Designing a nanobody against an MSMEG_0570 family protein

The target was an MSMEG_0570 family nitrogen starvation response protein from Burkholderiales, or possibly one domain of it. The binder was a nanobody (VHH) of 114 residues.

Target sequence: MPVTHFRVRWPDGEEADCYSPSSVVTGFFTPGEAYALADFVARSREALGLASERVRAKYGYACSAAMDQLAQIEDRAGRFGDVPEAAVTVIGFR

Starting binder sequence: QVQLVESGGGLVQAGGSLRLSCAASGSTLSTRSVGWYRQAPGKQRELVAAIFSTGNTIYADSVKGRFTLSRDNAKNTVYLQMNSLKPEDTAVYYCNVDFNDDYWGQGTQVTVSS

Here is the predicted structure of the unmutated complex.
């Protein structure tokens, strides 16, 4: 299960690379698409949760890096809670 | 904190059916991923099926075509319909929210006799 990063642009224009321990994340986002903030967080939670589960199935324990990445996403998203129609663009995968 | 109660397990003959329920309190399941896992004696817990907030589902290859997830938002409950049961499906079944490895309930026992 190859490590995959998904590059995003936050509502303030800043870009970040988000880590995933598995390529399953590519099934949750379309490159170039903008997602409403709540939808982006929900998709990220599901994708990283599944990615962590694939690590657990192979190695016997959950991937803390995947859960740390999800926590970072949730924390960053909280900064835009009062921005109307805030959106996150998923630029692509590496 | 989400509290989950698994129910619906039992003893059934091979080829039979059971419906498991995962009922939640303390959080709304409609906005969360819900996974069903199983653990047979001497084996690791494995993901059997998951339903995502989008309504999308995934299934382990060993249960595809036999198991079906559904969600009833009015009852805040996720169901696992298990058809064409095999002895290999014998396990304790657990539900889990958002793949949270820190909380597991008692589960519900499913025993499939030949």
């Amino acid at each position: 299960m190859p490590v995959t990063h998904f590059r995003v642009r936050w509502p303030d224009g800043e870009e970040a690379d988000c880590y995933s321990p598995s390529s399953v994340v590519t099934g949750f986002f379309t490159p170039g698409e903008a997602y409403a903030l709540a939808d982006f967080v929900a998709r990220s939670r599901e994708a990283l949760g599944l990615a962590s589960e694939r690590v657990r199935a192979k190695y016997g324990y959950a991937c803390s890096a995947a859960m740390d990445q999800l926590a970072q996403i949730e924390d960053r998203a909280g900064r835009f809670g009062d921005v109307p129609e805030a959106a996150v663009t998923v630029i692509g995968f590496r | 904190q989400v509290q989950l109660v698994e129910s619906g397990g039992g003893l059934v003959q091979a080829g039979g059916s059971l419906r498991l329920s995962c009922a939640a309190s303390g959080s709304t399941l409609s906005t969360r991923s819900v996974g069903w896992y199983r653990q047979a004696p001497g084996k690791q817990r494995e993901l059997v099926a998951a339903i995502f907030s989008t309504g999308n589902t995934i299934y382990a290859d060993s249960v595809k075509g036999r198991f079906t997830l559904s969600r009833d938002n009015a009852k805040n409950t996720v169901y696992l319909q298990m058809n064409s049961l095999k002895p290999e499906d014998t396990a304790v079944y657990y539900c889990n929210v958002d793949f949270n490895d820190d909380y597991w309930g008692q589960g519900t026992q499913v025993t499939v006799s030949s």

The site was a helical surface combining nonpolar residues (Phe28, Ala42, Leu50), glycines (Gly27, Gly49) and charged side chains (Arg43, Arg45, Glu46, Glu53, Arg56). Numbering runs sequentially along each chain and follows no antibody scheme.

Nothing was tested at the bench: all structures and effects on binding were computed. Each trial made substitutions in the binder and was compared with the reference, the best design up to that point.

Trial 1. The substitution p.Phe99Ile replaced a CDR3 ring that lay against the target's Gly49, Leu50 and Glu53. It was expected to lower affinity for the target. The variant could not be placed reliably. Glycine leaves an exposed patch on a helix, which a flat ring probably covered better than a branched side chain could.

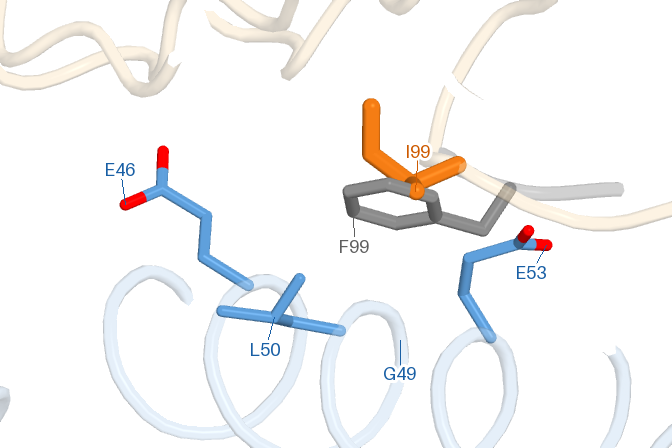
The p.Phe99Ile substitution near target Gly49, Leu50 and Glu53, with the old side chain gray, the new one orange and target residues blue. Each close-up shows one of several predicted models, with close polar atoms joined by dashes; only those that persist from model to model count as bonds in the text.

Trial 2. In CDR1, p.Ser33His exchanged a serine that hydrogen-bonded to the target's Glu46. According to the structural model, this decreased binding. No dependable pose emerged. Histidine can also donate a hydrogen bond, but its ring may have needed more room than was available.

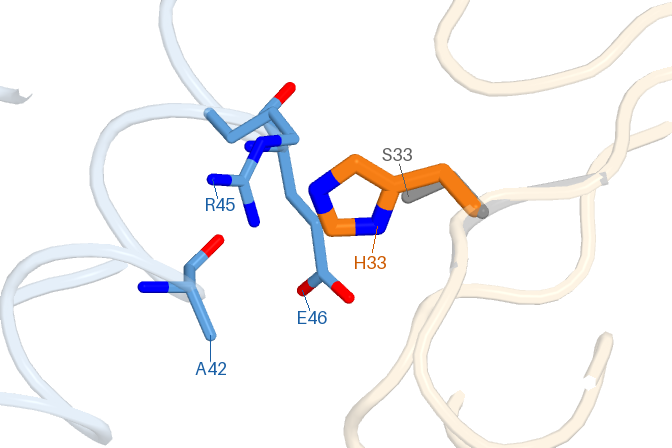
The p.Ser33His substitution with target Ala42, Arg45 and Glu46.

Trial 3. The pair p.Phe52Asn and p.Phe99Asn replaced the CDR2 ring touching target Phe28 and Glu46 and the CDR3 ring covering Gly49, Leu50 and Glu53. Judged against the reference, it conferred diminished predicted binding. The complex had no well-defined arrangement. Small amides presumably buried too little nonpolar surface, although the two effects could not be separated.

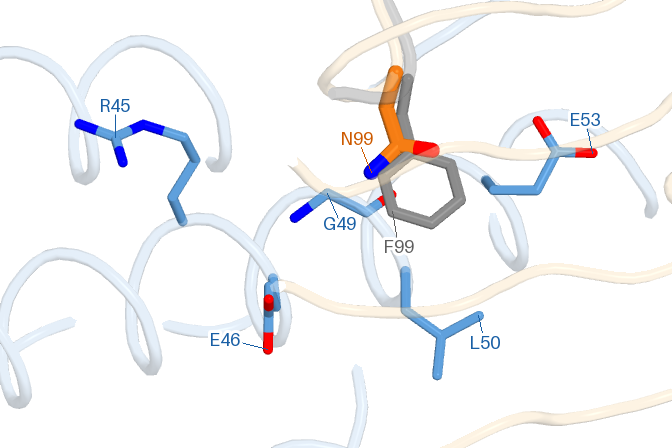
The p.Phe99Asn substitution with target Gly49, Leu50 and Glu53.

Trial 4. Within CDR3, p.Phe99Leu altered the contact with target Gly49, Leu50 and Glu53, while p.Asp101Asn neutralized a residue that grazed Arg56. Afterward, the binder was predicted to bind more loosely. Its position was uncertain. Loss of the ring, loss of a weak attraction to the arginine, or both could have been responsible.

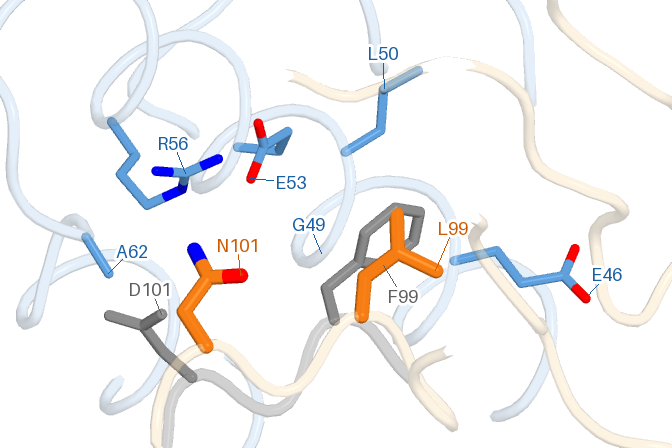
The p.Phe99Leu and p.Asp101Asn substitutions with target Gly49, Leu50, Glu53 and Arg56.

Trial 5. The substitution p.Phe52His changed only the ring resting on target Phe28 and Glu46. With it, the modelled affinity fell, and the reference again stood. No convincing pose was found. Histidine is flat but smaller and more polar, so aromatic character alone appeared insufficient beside the target's phenylalanine.

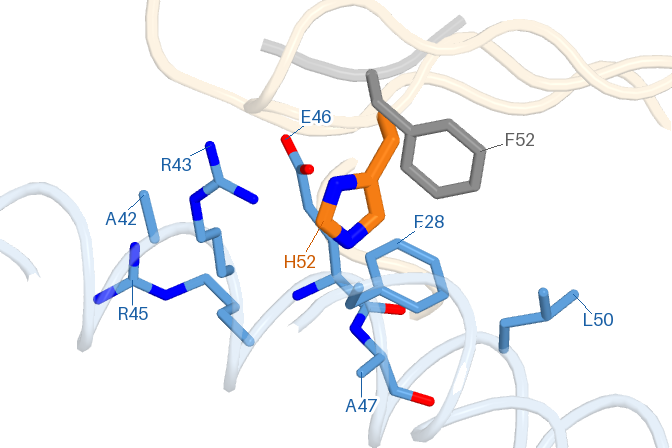
The p.Phe52His substitution with target Phe28, Glu46 and Leu50.

Trial 6. Here p.Ser33Ala removed the hydroxyl bonded to target Glu46, and p.Phe99Gln replaced the ring over Gly49, Leu50 and Glu53. Together they were expected to lower affinity. The variant had no trustworthy placement. A flexible, polar glutamine seemed a poor substitute for the ring, but this trial could not apportion the loss.

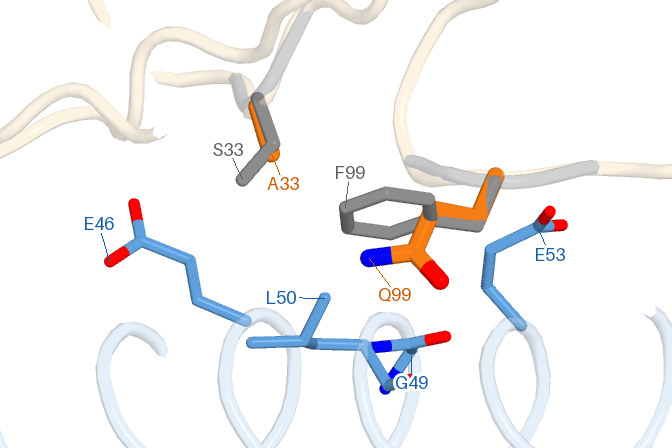
The p.Ser33Ala and p.Phe99Gln substitutions with target Glu46, Gly49, Leu50 and Glu53.

Trial 7. The substitution p.Ser33Ala was tried alone, again removing the serine's hydrogen bond to target Glu46. According to the structural model, it greatly increased binding, and the variant became the reference. Ala33 nestled against Glu46, while binder Asp98 came close to that same negative charge. These contacts did not readily explain so large a gain; perhaps a methyl group fitted the tight space better. The result also implicated glutamine in the loss in trial 6.

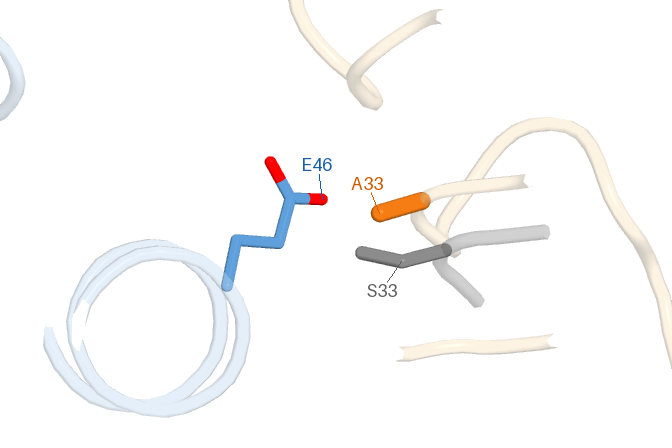
The p.Ser33Ala substitution with target Glu46.

Trial 8. In CDR3, p.Asp98Ser replaced an aspartate that lay against the target's Arg45 and near the like charge of Glu46. Relative to the reference, it conferred greatly diminished predicted binding. The pose became unreliable. Any relief from repulsion was apparently outweighed by losing the contact with the arginine, or by a change in loop shape.

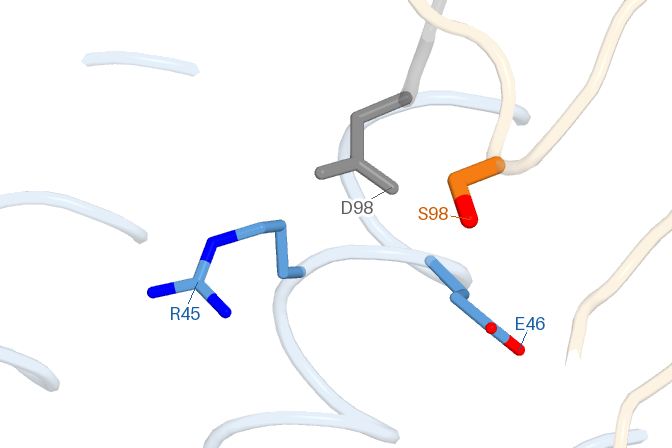
The p.Asp98Ser substitution with target Arg45 and Glu46.

Trial 9. In CDR2, p.Thr54Ile changed a residue with no consistent target contact. After this substitution, the binder was predicted to bind more tightly, and it became the reference. Ile54 reached the target's Arg43. An arginine has a hydrocarbon stem beneath its charged tip, which probably offered the larger, nonpolar side chain a useful surface.

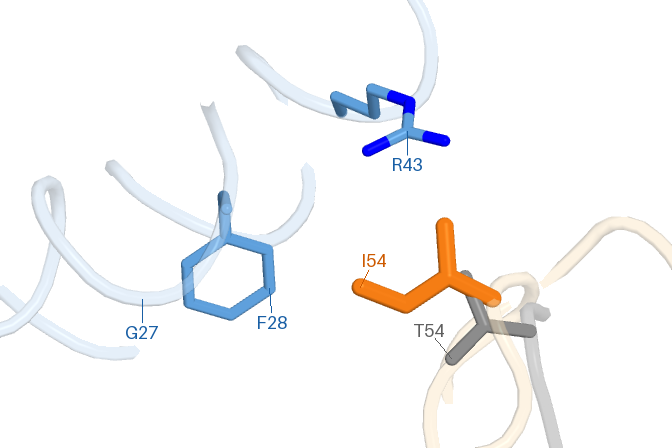
The p.Thr54Ile substitution with target Gly27, Phe28 and Arg43.

Trial 10. The substitutions p.Arg32Ser in CDR1 and p.Asn56Met in CDR2 changed residues that only brushed target Glu46 and Gly27, respectively. With both, the computed affinity rose, and both were carried forward. Ser32 remained marginal to Glu46, whereas Met56 settled against Phe28. Methionine's flexible, nonpolar chain suits an aromatic neighbor and offered a plausible explanation, but neither substitution was tested alone.

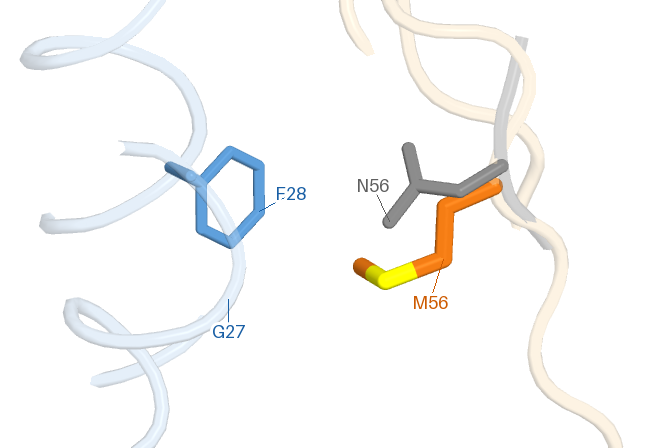
The p.Asn56Met substitution with target Gly27 and Phe28.

Trial 11. The substitution p.Phe52Trp enlarged a ring that now sat against target Phe28 and Leu50. It was expected to lower affinity sharply. The binder could not be positioned with confidence. The indole was probably too bulky here, suggesting that shape mattered as well as nonpolar surface.

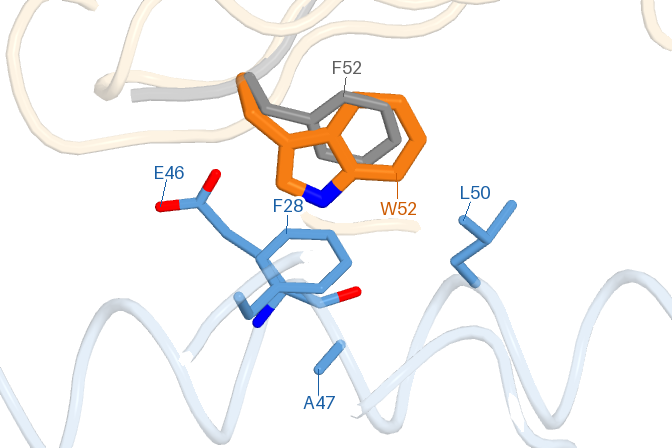
The p.Phe52Trp substitution with target Phe28, Glu46 and Leu50.

Trial 12. The pair p.Asp98Ser and p.Phe99Gly trimmed the CDR3 residues contacting target Arg45 and the patch of Gly49, Leu50 and Glu53. According to the structural model, binding decreased greatly. Ser98 held no stable contact, and Gly99 only skimmed Arg45. The binder's framework Tyr37 also lost its hydrogen bond and packing with Glu53, suggesting that these CDR3 side chains helped seat the neighboring framework.

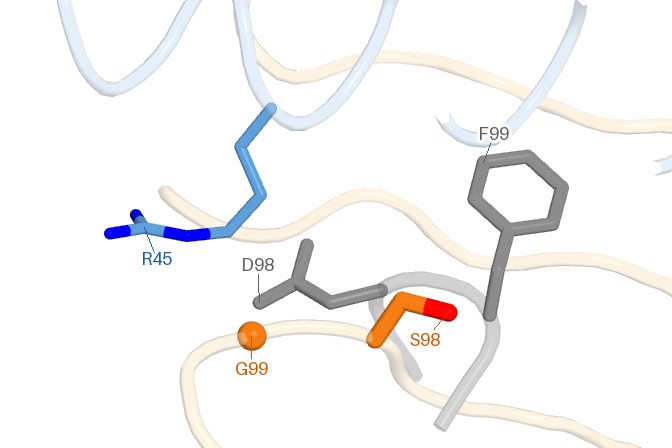
The p.Asp98Ser and p.Phe99Gly substitutions with target Arg45.

Trial 13. The substitution p.Phe99Leu, now alone, replaced the ring spanning target Gly49, Leu50 and Glu53. Judged against the reference, it conferred much weaker predicted binding. Leu99 still touched Gly49 and Leu50 but no longer reached Glu53. As with isoleucine, hydrophobicity apparently could not make up for the ring's length and flat face.

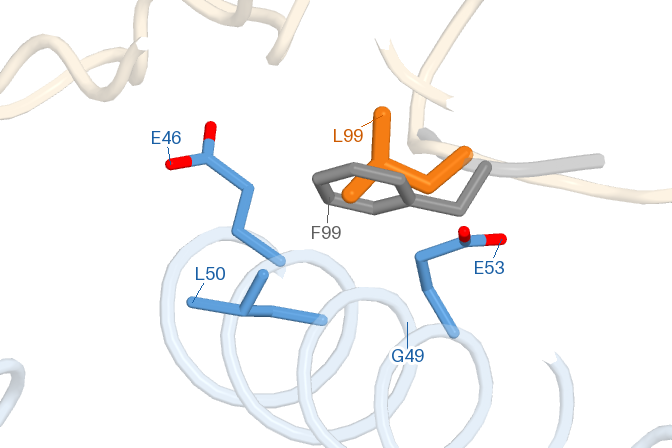
The p.Phe99Leu substitution with target Gly49, Leu50 and Glu53.

Trial 14. Here p.Ala33Asn enlarged the residue against target Glu46, and p.Ile54Trp enlarged the one now touching Phe28 and Arg43. After these substitutions, the binder was predicted to bind far more loosely. No clear pose resulted. Crowding at position 33 would agree with the histidine trial, but the tryptophan could equally have interfered.

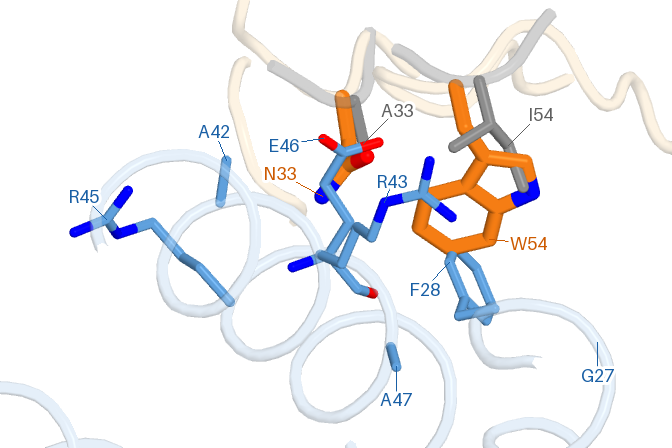
The p.Ala33Asn and p.Ile54Trp substitutions with target Phe28, Arg43 and Glu46.

Trial 15. The substitution p.Thr31Gly removed a CDR1 side chain in slight contact with target Ala42 and Glu46, while p.Phe52Tyr added a hydroxyl to the ring against Phe28 and Leu50. With this pair, modelled affinity fell steeply. The binding geometry was uncertain. Burying a hydroxyl may have been costly, or glycine may have loosened the loop.

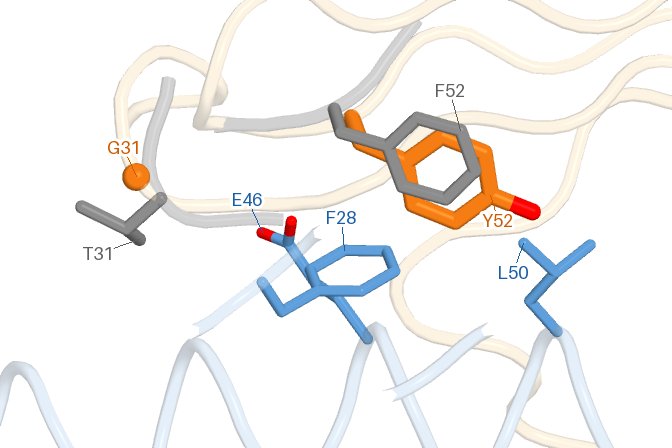
The p.Thr31Gly and p.Phe52Tyr substitutions with target Phe28, Glu46 and Leu50.

Trial 16. The substitution p.Phe52Leu put an aliphatic side chain in place of the ring adjoining target Phe28 and Leu50. It was expected to lower affinity substantially. No reliable placement was obtained. Leucine preserved nonpolar character but presumably could not fill the space as the phenyl ring had.

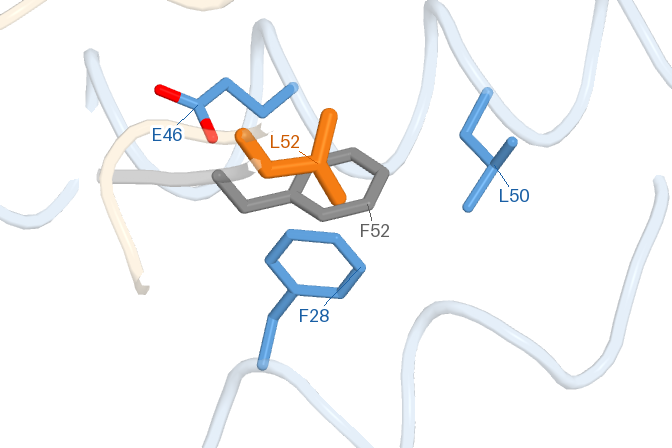
The p.Phe52Leu substitution with target Phe28, Glu46 and Leu50.

Trial 17. In CDR1, p.Ser32Asp added a negative charge to a residue at the fringe of target Glu46. According to the structural model, it decreased binding. Asp32 stayed in slight contact, and the backbone of binder Ala33 gained a hydrogen bond to Glu46. Repulsion between the carboxylates may have outweighed that bond.

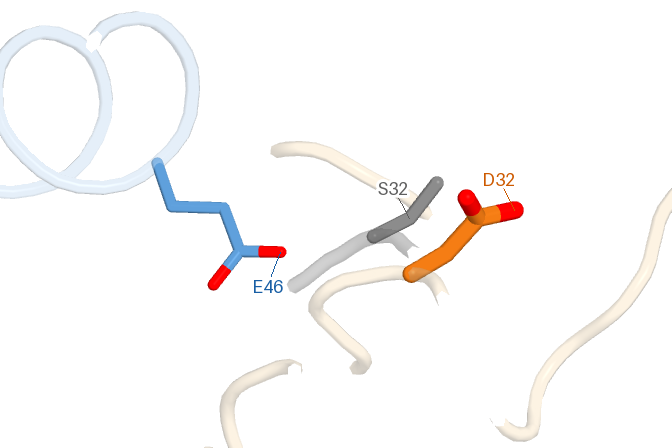
The p.Ser32Asp substitution with target Glu46.

Trial 18. The substitution p.Phe52Lys introduced a positive charge where the ring met target Phe28 and Leu50. Compared with the reference, it conferred greatly diminished predicted binding. The complex was poorly defined. Although Glu46 was nearby, any attraction probably failed to repay the loss of the ring and the cost of burying a charge.

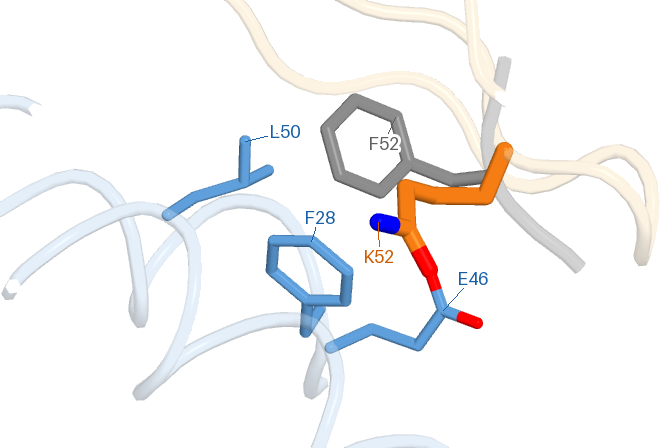
The p.Phe52Lys substitution with target Phe28, Glu46 and Leu50.

Trial 19. The pair p.Asp98Tyr and p.Phe99Ile replaced the aspartate against target Arg45 and the ring over Gly49, Leu50 and Glu53. Afterward, the binder was predicted to bind much more loosely. It had no credible pose. Isoleucine had already been unfavorable alone in the starting design, so tyrosine's own effect remained unknown.

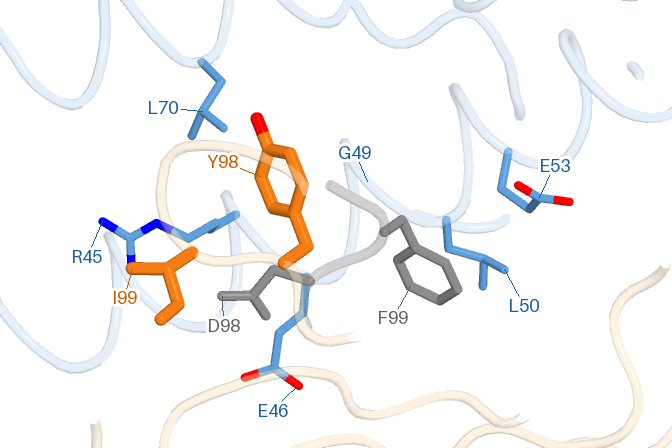
The p.Asp98Tyr and p.Phe99Ile substitutions with target Arg45, Gly49, Leu50 and Glu53.

The best design overall came from trial 10 and carried p.Arg32Ser, p.Ser33Ala, p.Thr54Ile and p.Asn56Met. Its interface was modelled with confidence, and it was predicted to bind far better than the starting nanobody.

Final binder sequence: QVQLVESGGGLVQAGGSLRLSCAASGSTLSTSAVGWYRQAPGKQRELVAAIFSIGMTIYADSVKGRFTLSRDNAKNTVYLQMNSLKPEDTAVYYCNVDFNDDYWGQGTQVTVSS

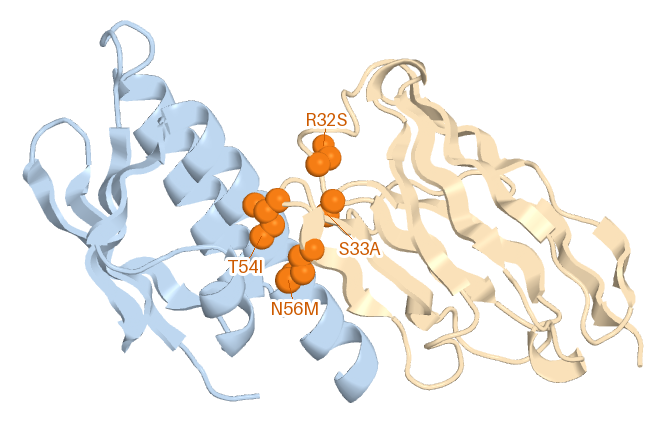
The final complex, with the target pale blue, the binder pale orange and side chains that differ from the start shown as orange spheres.

Several contacts in this design were never varied, so their importance went untested. Binder Ser53 hydrogen-bonded to target Glu46, and Ile58 touched Leu50. In the framework, Tyr37 and Leu47 met Glu53, and the binder's Arg45 made a backbone-mediated hydrogen bond with the target's Arg56.

The predictions favored a binder built around two phenylalanines: Phe52 against the target's Phe28 and Leu50, and Phe99 across its Gly49, Leu50 and Glu53. They also favored a small, nonpolar alanine at binder position 33 beside target Glu46, and aspartate at 98 against target Arg45. Nonpolar side chains suited the CDR2 edge, with Ile54 meeting target Phe28 and Arg43, and Met56, supported only in combination with Ser32, meeting Phe28. The changes to avoid, on these predictions, were bulk at position 33, a negative charge at 32, serine at 98, and replacing either phenylalanine, even with another hydrophobic residue.